A binder for a helical surface that mixes aliphatic side chains with acids and bases must cover the nonpolar groups without leaving nearby charges buried and unpaired. Such a surface was presented here by a three-helix bundle dimerization domain-containing protein from Amycolatopsis, and the binder was a nanobody. All structures and binding effects described here were inferred by computation, not observed.

The target sequence was: MTDAHTIGDISSGQLEGRLAALTDRLARSYPAVPPDTVIRLVLNESGRFTYARVRSFVHILVERAARKQLDQRLTRS

The starting nanobody was: QVQLVESGGALVQPGGSLRLSCAASGFTISNKVLRWYRQAPGKEREWVAGMLGSGNRISYEDSVKGRFTISRDDARNTVYLQMNSLKPEDTAVYYCNVESDYSYWGQGTQVTVSS

Predicted structure:
């Protein structure tokens, strides 16, 4: 098993970049939602997967969860 | 090799201020997801603040918004949490989290807000 402390550089920045792009896509998809709310949602949801063993799909799971919550927010108004 | 070290936690009176530091070594923070969490005794760890590495995407938990500020200094490879207008409910161990393919955590620093 590979020690987490020694391998992080291979994909460094990919998650951050994917989450940043996700915030941009969500802001465009949900223009009535304040940008801070979108950023908070993405940061909070991505934190829920901090211990996931397969990290390459975290951004996909975050997008699905974020869209569900944003859709619910709009239907309550 | 990879290490996050928090510092700056202290005992402070309500209304006071503290600045927490999280120094990273073994990697750069510039393209990473940066977060602060806190955990009070007997409670679950809760997210406090986060920043995507570019610095233009920042957000806070509602109870600290307006009082806490996350920032970073790339030259010192350090993440900060400026905490103003501290309240007893802010009493907790504060943890720095830096994430890319792996999630790295510091040891925590104790903040106690008490008169």
């Amino acid at each position: 098993m590979t020690d987490a402390h020694t391998i992080g550089d291979i994909s460094s920045g990919q998650l951050e970049g994917r989450l940043a792009a996700l915030t941009d896509r969500l802001a465009r998809s949900y223009p009535a939602v304040p940008p801070d709310t979108v950023i908070r949602l993405v940061l909070n949801e991505s934190g829920r997967f901090t211990y996931a063993r397969v990290r390459s799909f975290v951004h996909i799971l975050v997008e699905r969860a974020a869209r569900k919550q944003l859709d619910q927010r709009l239907t309550r108004s | 090799q990879v290490q996050l070290v928090e510092s700056g936690g202290a005992l402070v009176q309500p209304g006071g201020s503290l600045r927490l530091s999280c120094a990273a070594s073994g990697f750069t923070i510039s393209n990473k997801v940066l977060r602060w969490y806190r955990q009070a005794p007997g409670k679950e760890r809760e997210w406090v603040a986060g920043m995507l590495g570019s610095g233009n995407r920042i957000s806070y938990e509602d109870s600290v918004k307006g009082r806490f500020t996350i920032s970073r200094d790339d030259a010192r490879n350090t993440v900060y949490l400026q905490m103003n207008s501290l309240k007893p409910e802010d009493t907790a161990v504060y943890y720095c989290n830096v994430e890319s393919d792996y999630s790295y955590w510091g040891q925590g620093t104790q903040v106690t807000v008490s008169s």

Residues were numbered sequentially along each chain, not by an antibody scheme. Initially, the binder's CDR1 and CDR2 loops lay across target Glu16, Leu19, Ile39 and Leu43, while CDR3 reached target Thr50 and Arg55. A script chose the substitutions, all in the binder, and applied them to the best design so far.

The first mutant changed glutamate 99 to aspartate in CDR3, where the glutamate touched target Leu15 and formed a salt bridge with Arg55. The modeled complex suggested tighter binding than in the starting design, and the substitution was kept. Asp99 gave up Leu15 but retained the bridge, and binder Arg35 gained packing against target Ser46 and Gly47. The shorter acid may have let the surfaces settle closer.

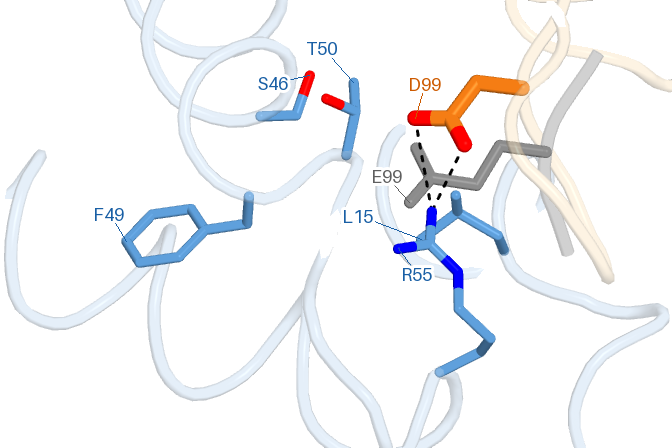
Glutamate 99 (gray) to aspartate (orange), with target Leu15, Thr50 and Arg55 (blue). In every panel, a dashed line is a polar contact in that particular model; the text follows the consensus of the predictions, so the two can differ.

Changing aspartate 99 to leucine replaced that partner of target Arg55 with a hydrocarbon. Predicted binding was far worse than that of the best design so far. No reliable pose emerged, plausibly because this polar spot needed a carboxylate.

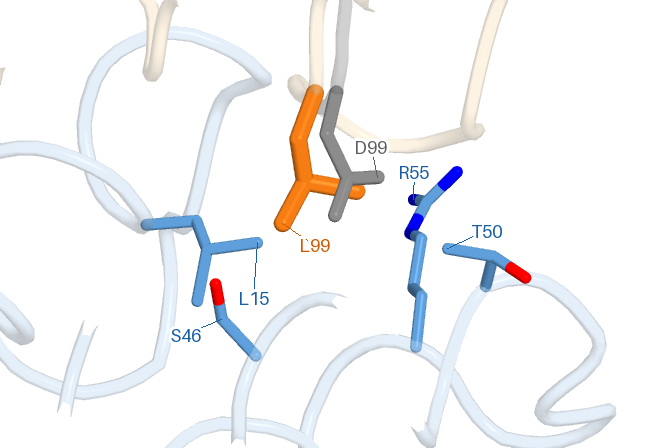
Aspartate 99 to leucine, with target Thr50 and Arg55.

In CDR2, leucine 52 to arginine altered a residue resting against target Glu16, Leu19, Ala20 and Leu43. This mutant was predicted to be a much poorer binder and could not be placed with confidence. Despite the nearby acid, the largely aliphatic patch probably could not accommodate a long, charged side chain.

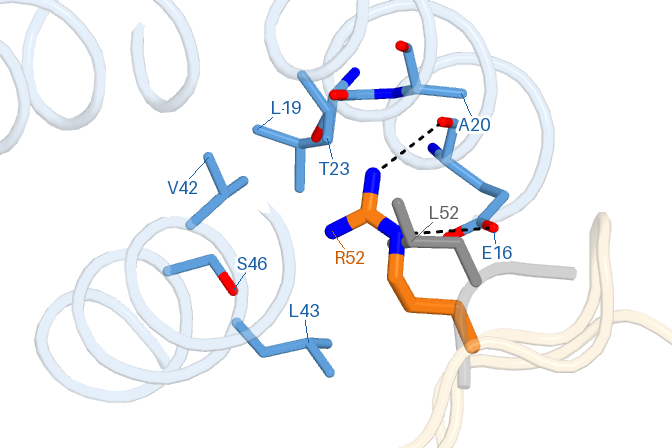
Leucine 52 to arginine, with target Glu16, Leu19, Ala20 and Leu43.

The next mutant combined lysine 32 to arginine, leucine 52 to alanine, arginine 57 to lysine and aspartate 101 to isoleucine. Lys32 grazed target Glu16, Leu52 covered the aliphatic patch, and Asp101 touched target Ser12. Arg57 lay on target Ala20 and Ile39, hydrogen-bonded to Thr23 and paired with Asp24. In the model, the set seemed highly unfavorable to binding. It yielded no dependable complex, and no single substitution could be blamed.

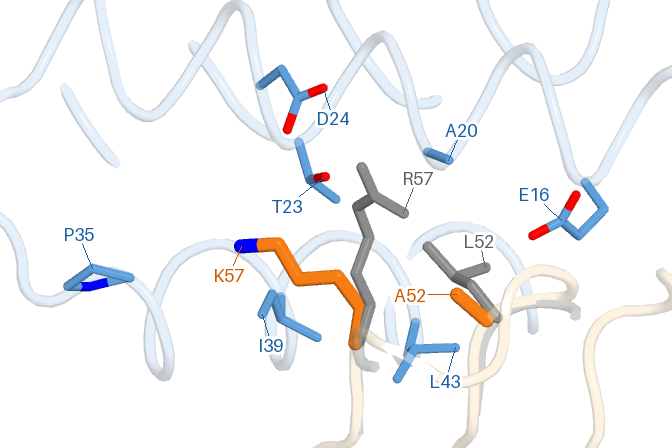
Arginine 57 to lysine and leucine 52 to alanine, overlaid on the earlier pose, with target Ala20, Asp24 and Leu43.

Leucine 52 to isoleucine was then joined with glycine 53 to tyrosine, serine 59 to tyrosine and tyrosine 102 to phenylalanine. Beside Leu52, the Gly53 backbone hydrogen-bonded to target Glu16. Ser59 bonded to target Asp36 and touched Ile39 and Arg40, while Tyr102 had no lasting partner. The complex was predicted to be much looser. Its geometry was uncertain, although two new rings could have crowded CDR2.

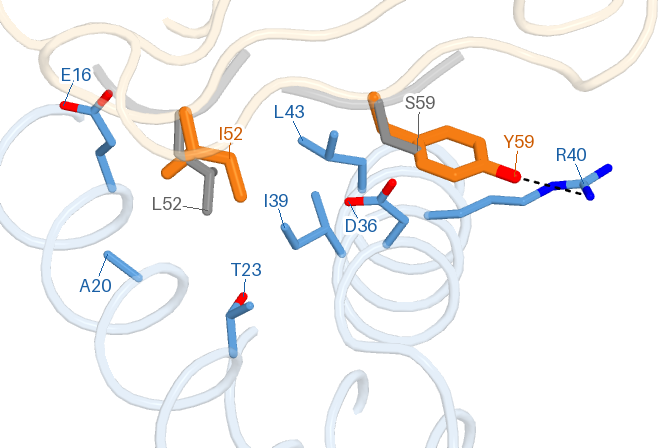
Leucine 52 to isoleucine and serine 59 to tyrosine, with target Asp36, Ile39 and Leu43.

Aspartate 101 to histidine changed a CDR3 residue lying against target Ser12. The computed interaction was essentially unaffected, and aspartate was retained. Histidine made the same contact, which apparently required no charge, although binder Val33 lost touch with target Leu15.

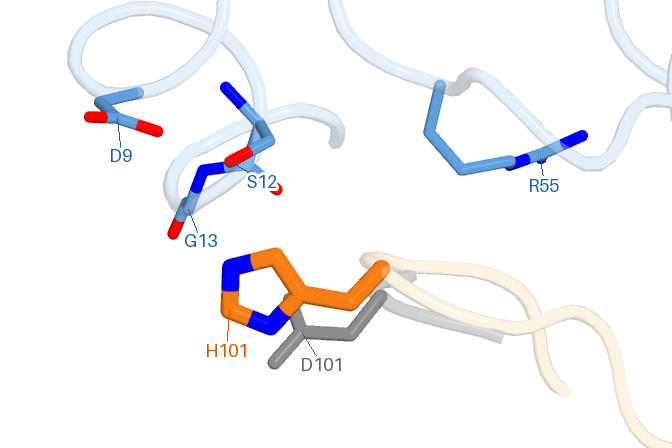
Aspartate 101 to histidine, with target Ser12 and Arg55.

In CDR1, valine 33 to arginine replaced a short side chain that met target Leu15 and Glu16. The modeled complex pointed to tighter binding, and this became the best design so far. Arg33 formed a salt bridge with target Glu16, hydrogen-bonded to Ser46 and lay along Leu19 and Leu43. The pose shifted, bringing binder Asp99 into a hydrogen bond with target Thr50 and costing binder Arg35 and Trp47 some packing. Arginine probably suited this mixed surface by offering both an aliphatic stem and a charged tip.

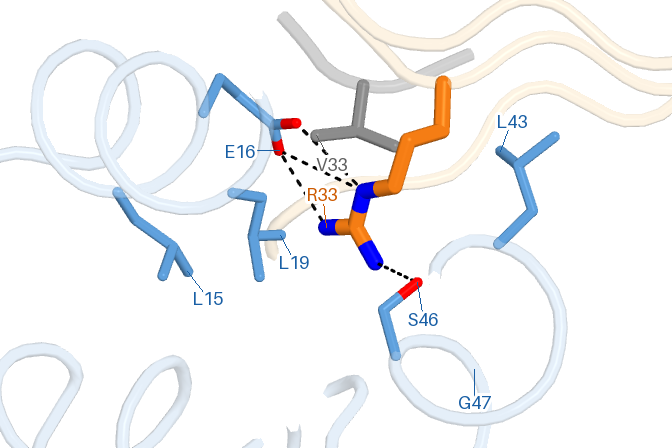
Valine 33 to arginine, with target Glu16, Leu19, Leu43 and Ser46.

Asparagine 31 to glycine removed a CDR1 side chain that only brushed target Glu16. Predicted binding was on par with the best design so far, which stayed unchanged. Glycine was equally peripheral, suggesting that the amide had contributed little.

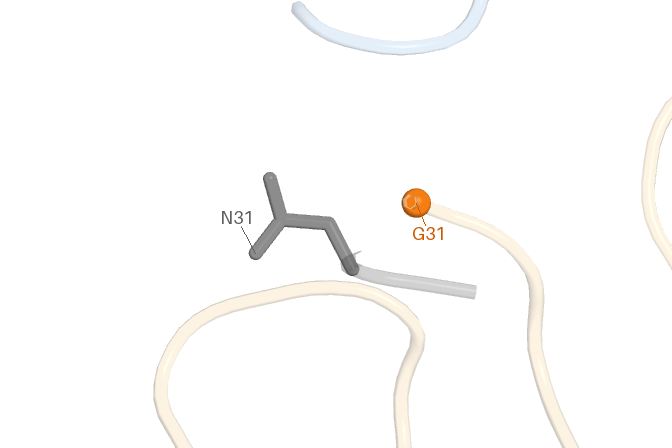
Asparagine 31 to glycine, with no target residue close enough to draw.

Isoleucine 58 to threonine involved a CDR2 residue at the fringe of target Asp36 and Ile39. The mutant was expected to bind about equally well and was not adopted. Binder Asn31 gained contact with target Glu16, but Thr58 remained marginal, which may explain the tolerance.

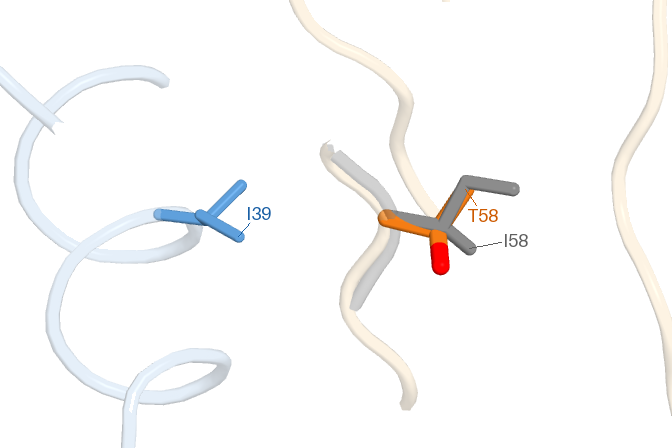
Isoleucine 58 to threonine, with target Ile39.

Asparagine 31 to glycine and isoleucine 58 to threonine were next combined with arginine 57 to isoleucine and tyrosine 102 to arginine. Arg57 still engaged target Ala20, Thr23, Asp24 and Ile39, and Tyr102 now leaned on target Tyr51. The combination seemed favorable to modeled binding, and all four were carried forward. Ile57 kept the nonpolar contacts without the polar ones, Arg102 stayed on target Tyr51, and binder Leu52 lost target Leu19. Since the substitutions at 31 and 58 had been neutral alone, the gain may have involved 57 or 102, but neither was isolated.

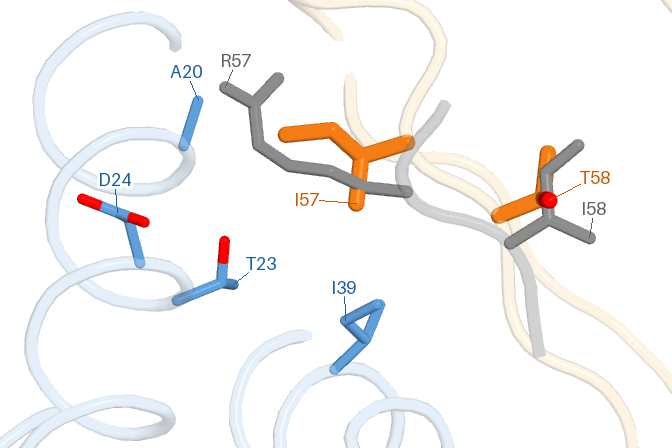
Arginine 57 to isoleucine and isoleucine 58 to threonine, with target Ala20, Thr23, Asp24 and Ile39.

Another mutant carried leucine 34 to asparagine, glycine 53 to alanine, serine 54 to glycine and serine 100 to proline. Gly53 and Ser54 contacted target Glu16, whereas Leu34 scarcely reached target Leu43 and Ser100 skirted target Ser12, Glu16 and Thr50. The predicted complex was far looser, with no well-defined arrangement. Altered backbone preferences were a possible cause, but the individual effects could not be separated.

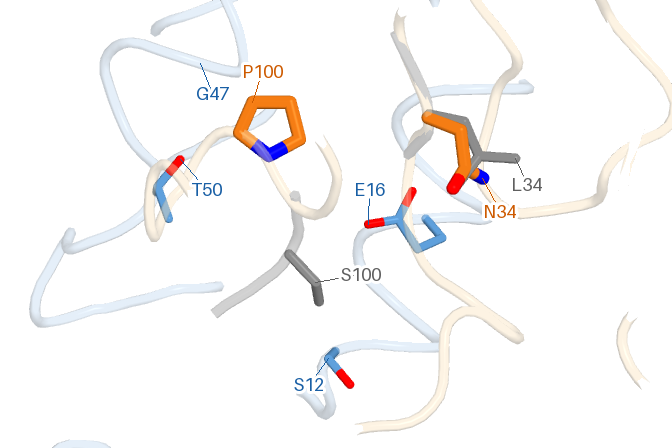
Serine 100 to proline and leucine 34 to asparagine, overlaid on the earlier pose, with target Ser12, Glu16 and Thr50.

Arginine 35 to glutamine was tried with leucine 52 to valine, glycine 53 to serine and serine 103 to arginine. Arg35 hydrogen-bonded to target Ser46 and the Leu43 backbone, Leu52 rested on target Ala20 and Leu43, and the Gly53 and Ser103 backbones bonded to target Glu16 and Tyr51, respectively. The computed interaction suffered greatly. In a shifted pose, all four positions lost their firm contacts, and binder Arg33 released target Leu19 and Ser46. New packing by framework Arg45 and Trp47 apparently could not compensate.

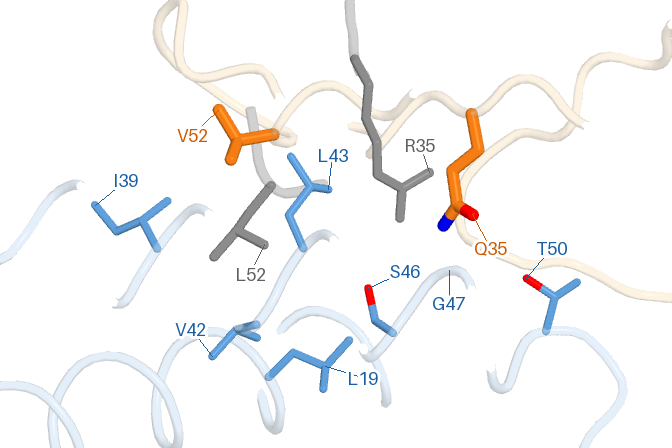
Leucine 52 to valine and arginine 35 to glutamine, with target Leu43, Ser46 and Gly47.

Leucine 34 to serine changed only the CDR1 residue that grazed target Leu43. The model suggested much looser binding. Ser34 had no stable target contact, and binder Ser54, Asp101 and Ser103 lost their interactions with target Glu16, Arg55 and Tyr51, respectively. This position usually faces the nanobody core, so leucine may have supported the loops from within.

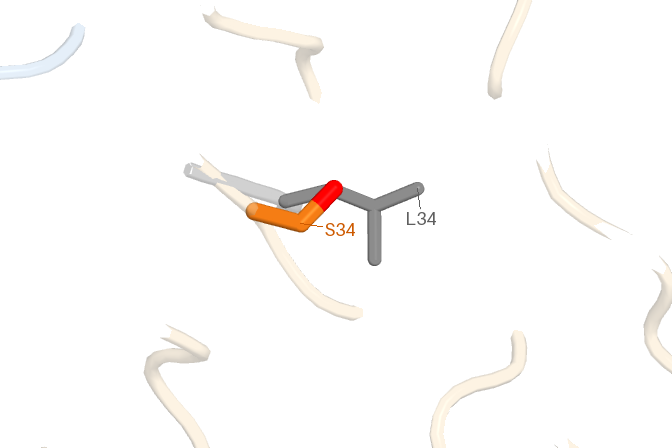
Leucine 34 to serine, with no target residue near enough to show.

Arginine 33 to histidine replaced the side chain spanning target Glu16, Leu19, Leu43 and Ser46. Predicted binding was far worse, and no trustworthy pose was found. Shorter and mostly neutral, histidine presumably reproduced neither the reach nor the salt bridge.

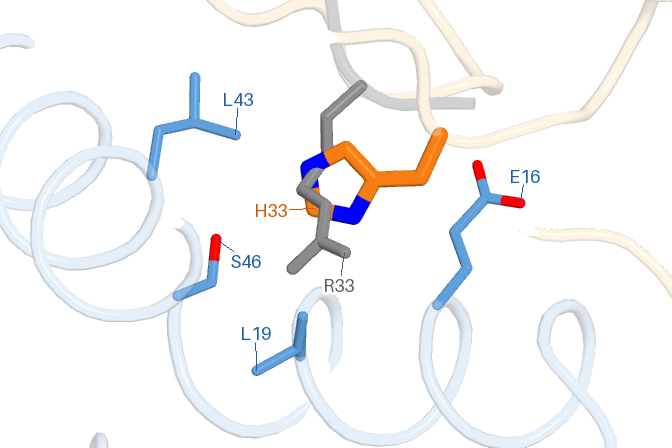
Arginine 33 to histidine, with target Glu16, Leu19, Leu43 and Ser46.

Serine 100 to alanine removed a CDR3 hydroxyl on the margins of target Ser12, Glu16 and Thr50. The mutant was predicted to be a poorer binder. Ala100 only brushed Thr50, and binder Arg35, Asp99 and Asp101 each lost an interaction, including the salt bridge from Asp101 to target Arg55. The hydroxyl may have helped organize the loop.

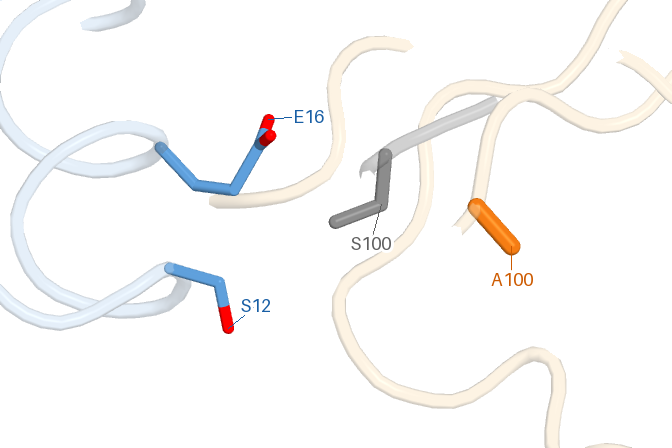
Serine 100 to alanine, with target Ser12 and Glu16.

Leucine 52 to isoleucine, now made alone, moved the branch point of the side chain facing target Ala20 and Leu43. It seemed strongly unfavorable to computed binding and left the pose unresolved. Because size and hydrophobicity hardly changed, the patch probably selected for leucine's shape.

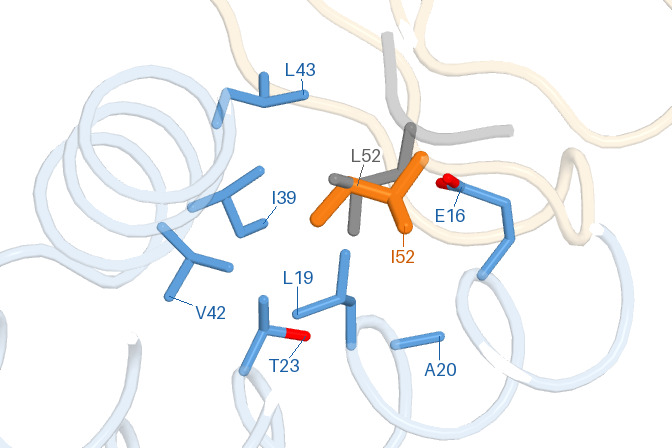
Leucine 52 to isoleucine, with target Leu19, Ala20 and Leu43.

Leucine 34 to alanine put a small nonpolar residue where leucine had scarcely met target Leu43. The complex was expected to be far looser. Ala34 made no persistent target contact, and the otherwise unchanged contacts did not explain the loss. Together with serine, the result suggested a need for bulk inside the nanobody.

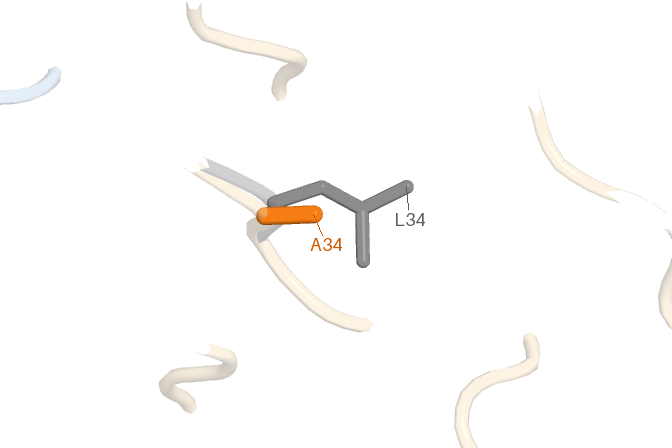
Leucine 34 to alanine, with no target residue within drawing distance.

Aspartate 101 to tyrosine replaced the acid that now paired with target Arg55. The predicted interaction suffered. Tyr101 lay against target Ser12 and Arg55 and hydrogen-bonded to the Ser12 backbone, apparently a poor exchange for the salt bridge. Histidine had been tolerated earlier, perhaps because that bridge had not yet formed.

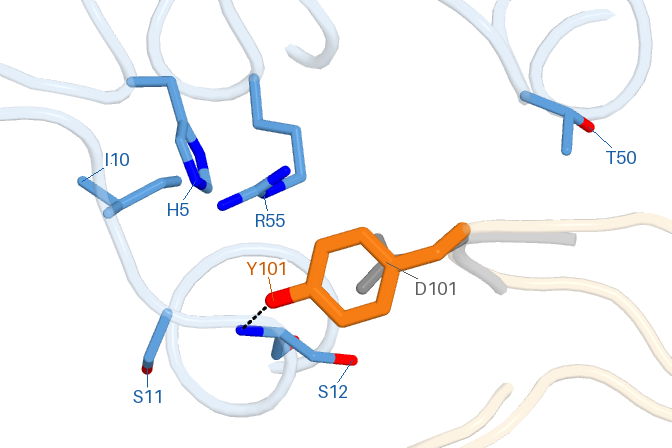
Aspartate 101 to tyrosine, with target Ser12 and Arg55.

The best design overall carried Gly31, Arg33, Ile57, Thr58, Asp99 and Arg102. It had a confidently modeled interface and was predicted to bind far better than the starting nanobody.

Its sequence was: QVQLVESGGALVQPGGSLRLSCAASGFTISGKRLRWYRQAPGKEREWVAGMLGSGNITSYEDSVKGRFTISRDDARNTVYLQMNSLKPEDTAVYYCNVDSDRSYWGQGTQVTVSS

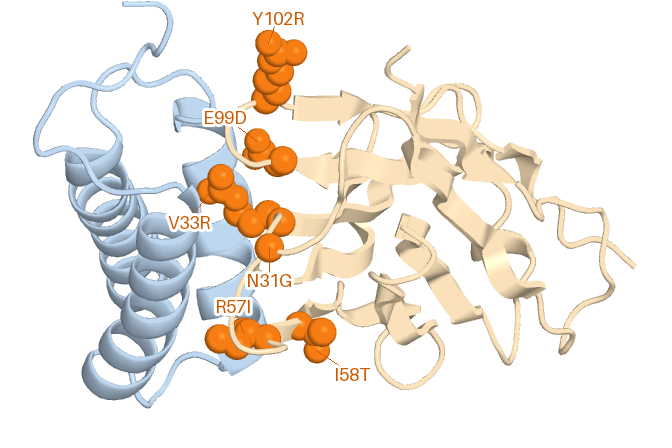
The final complex, with the target pale blue, the binder pale orange and the side chains that differ from the start as orange spheres.

The predictions favored a binder with arginine at 33, reaching target Glu16 and Ser46 across Leu19 and Leu43, and with leucine at 52 against target Ala20 and Leu43. In CDR3 they favored short acids at 99 and 101, which finally met target Thr50 and Arg55, respectively. Binder Leu34 and Ser100 were preferred despite minimal contact, probably as structural supports. Binder Arg35, Gly53, Ser59 and Ser103 supplied hydrogen bonds, and Ile57 and Arg102 supplied packing, although these positions were varied only in combination. Positions 31 and 58 tolerated the changes tried. The predictions argued against charge or beta-branching at 52, histidine at 33, small residues at 34, leucine at 99, alanine at 100 and tyrosine at 101.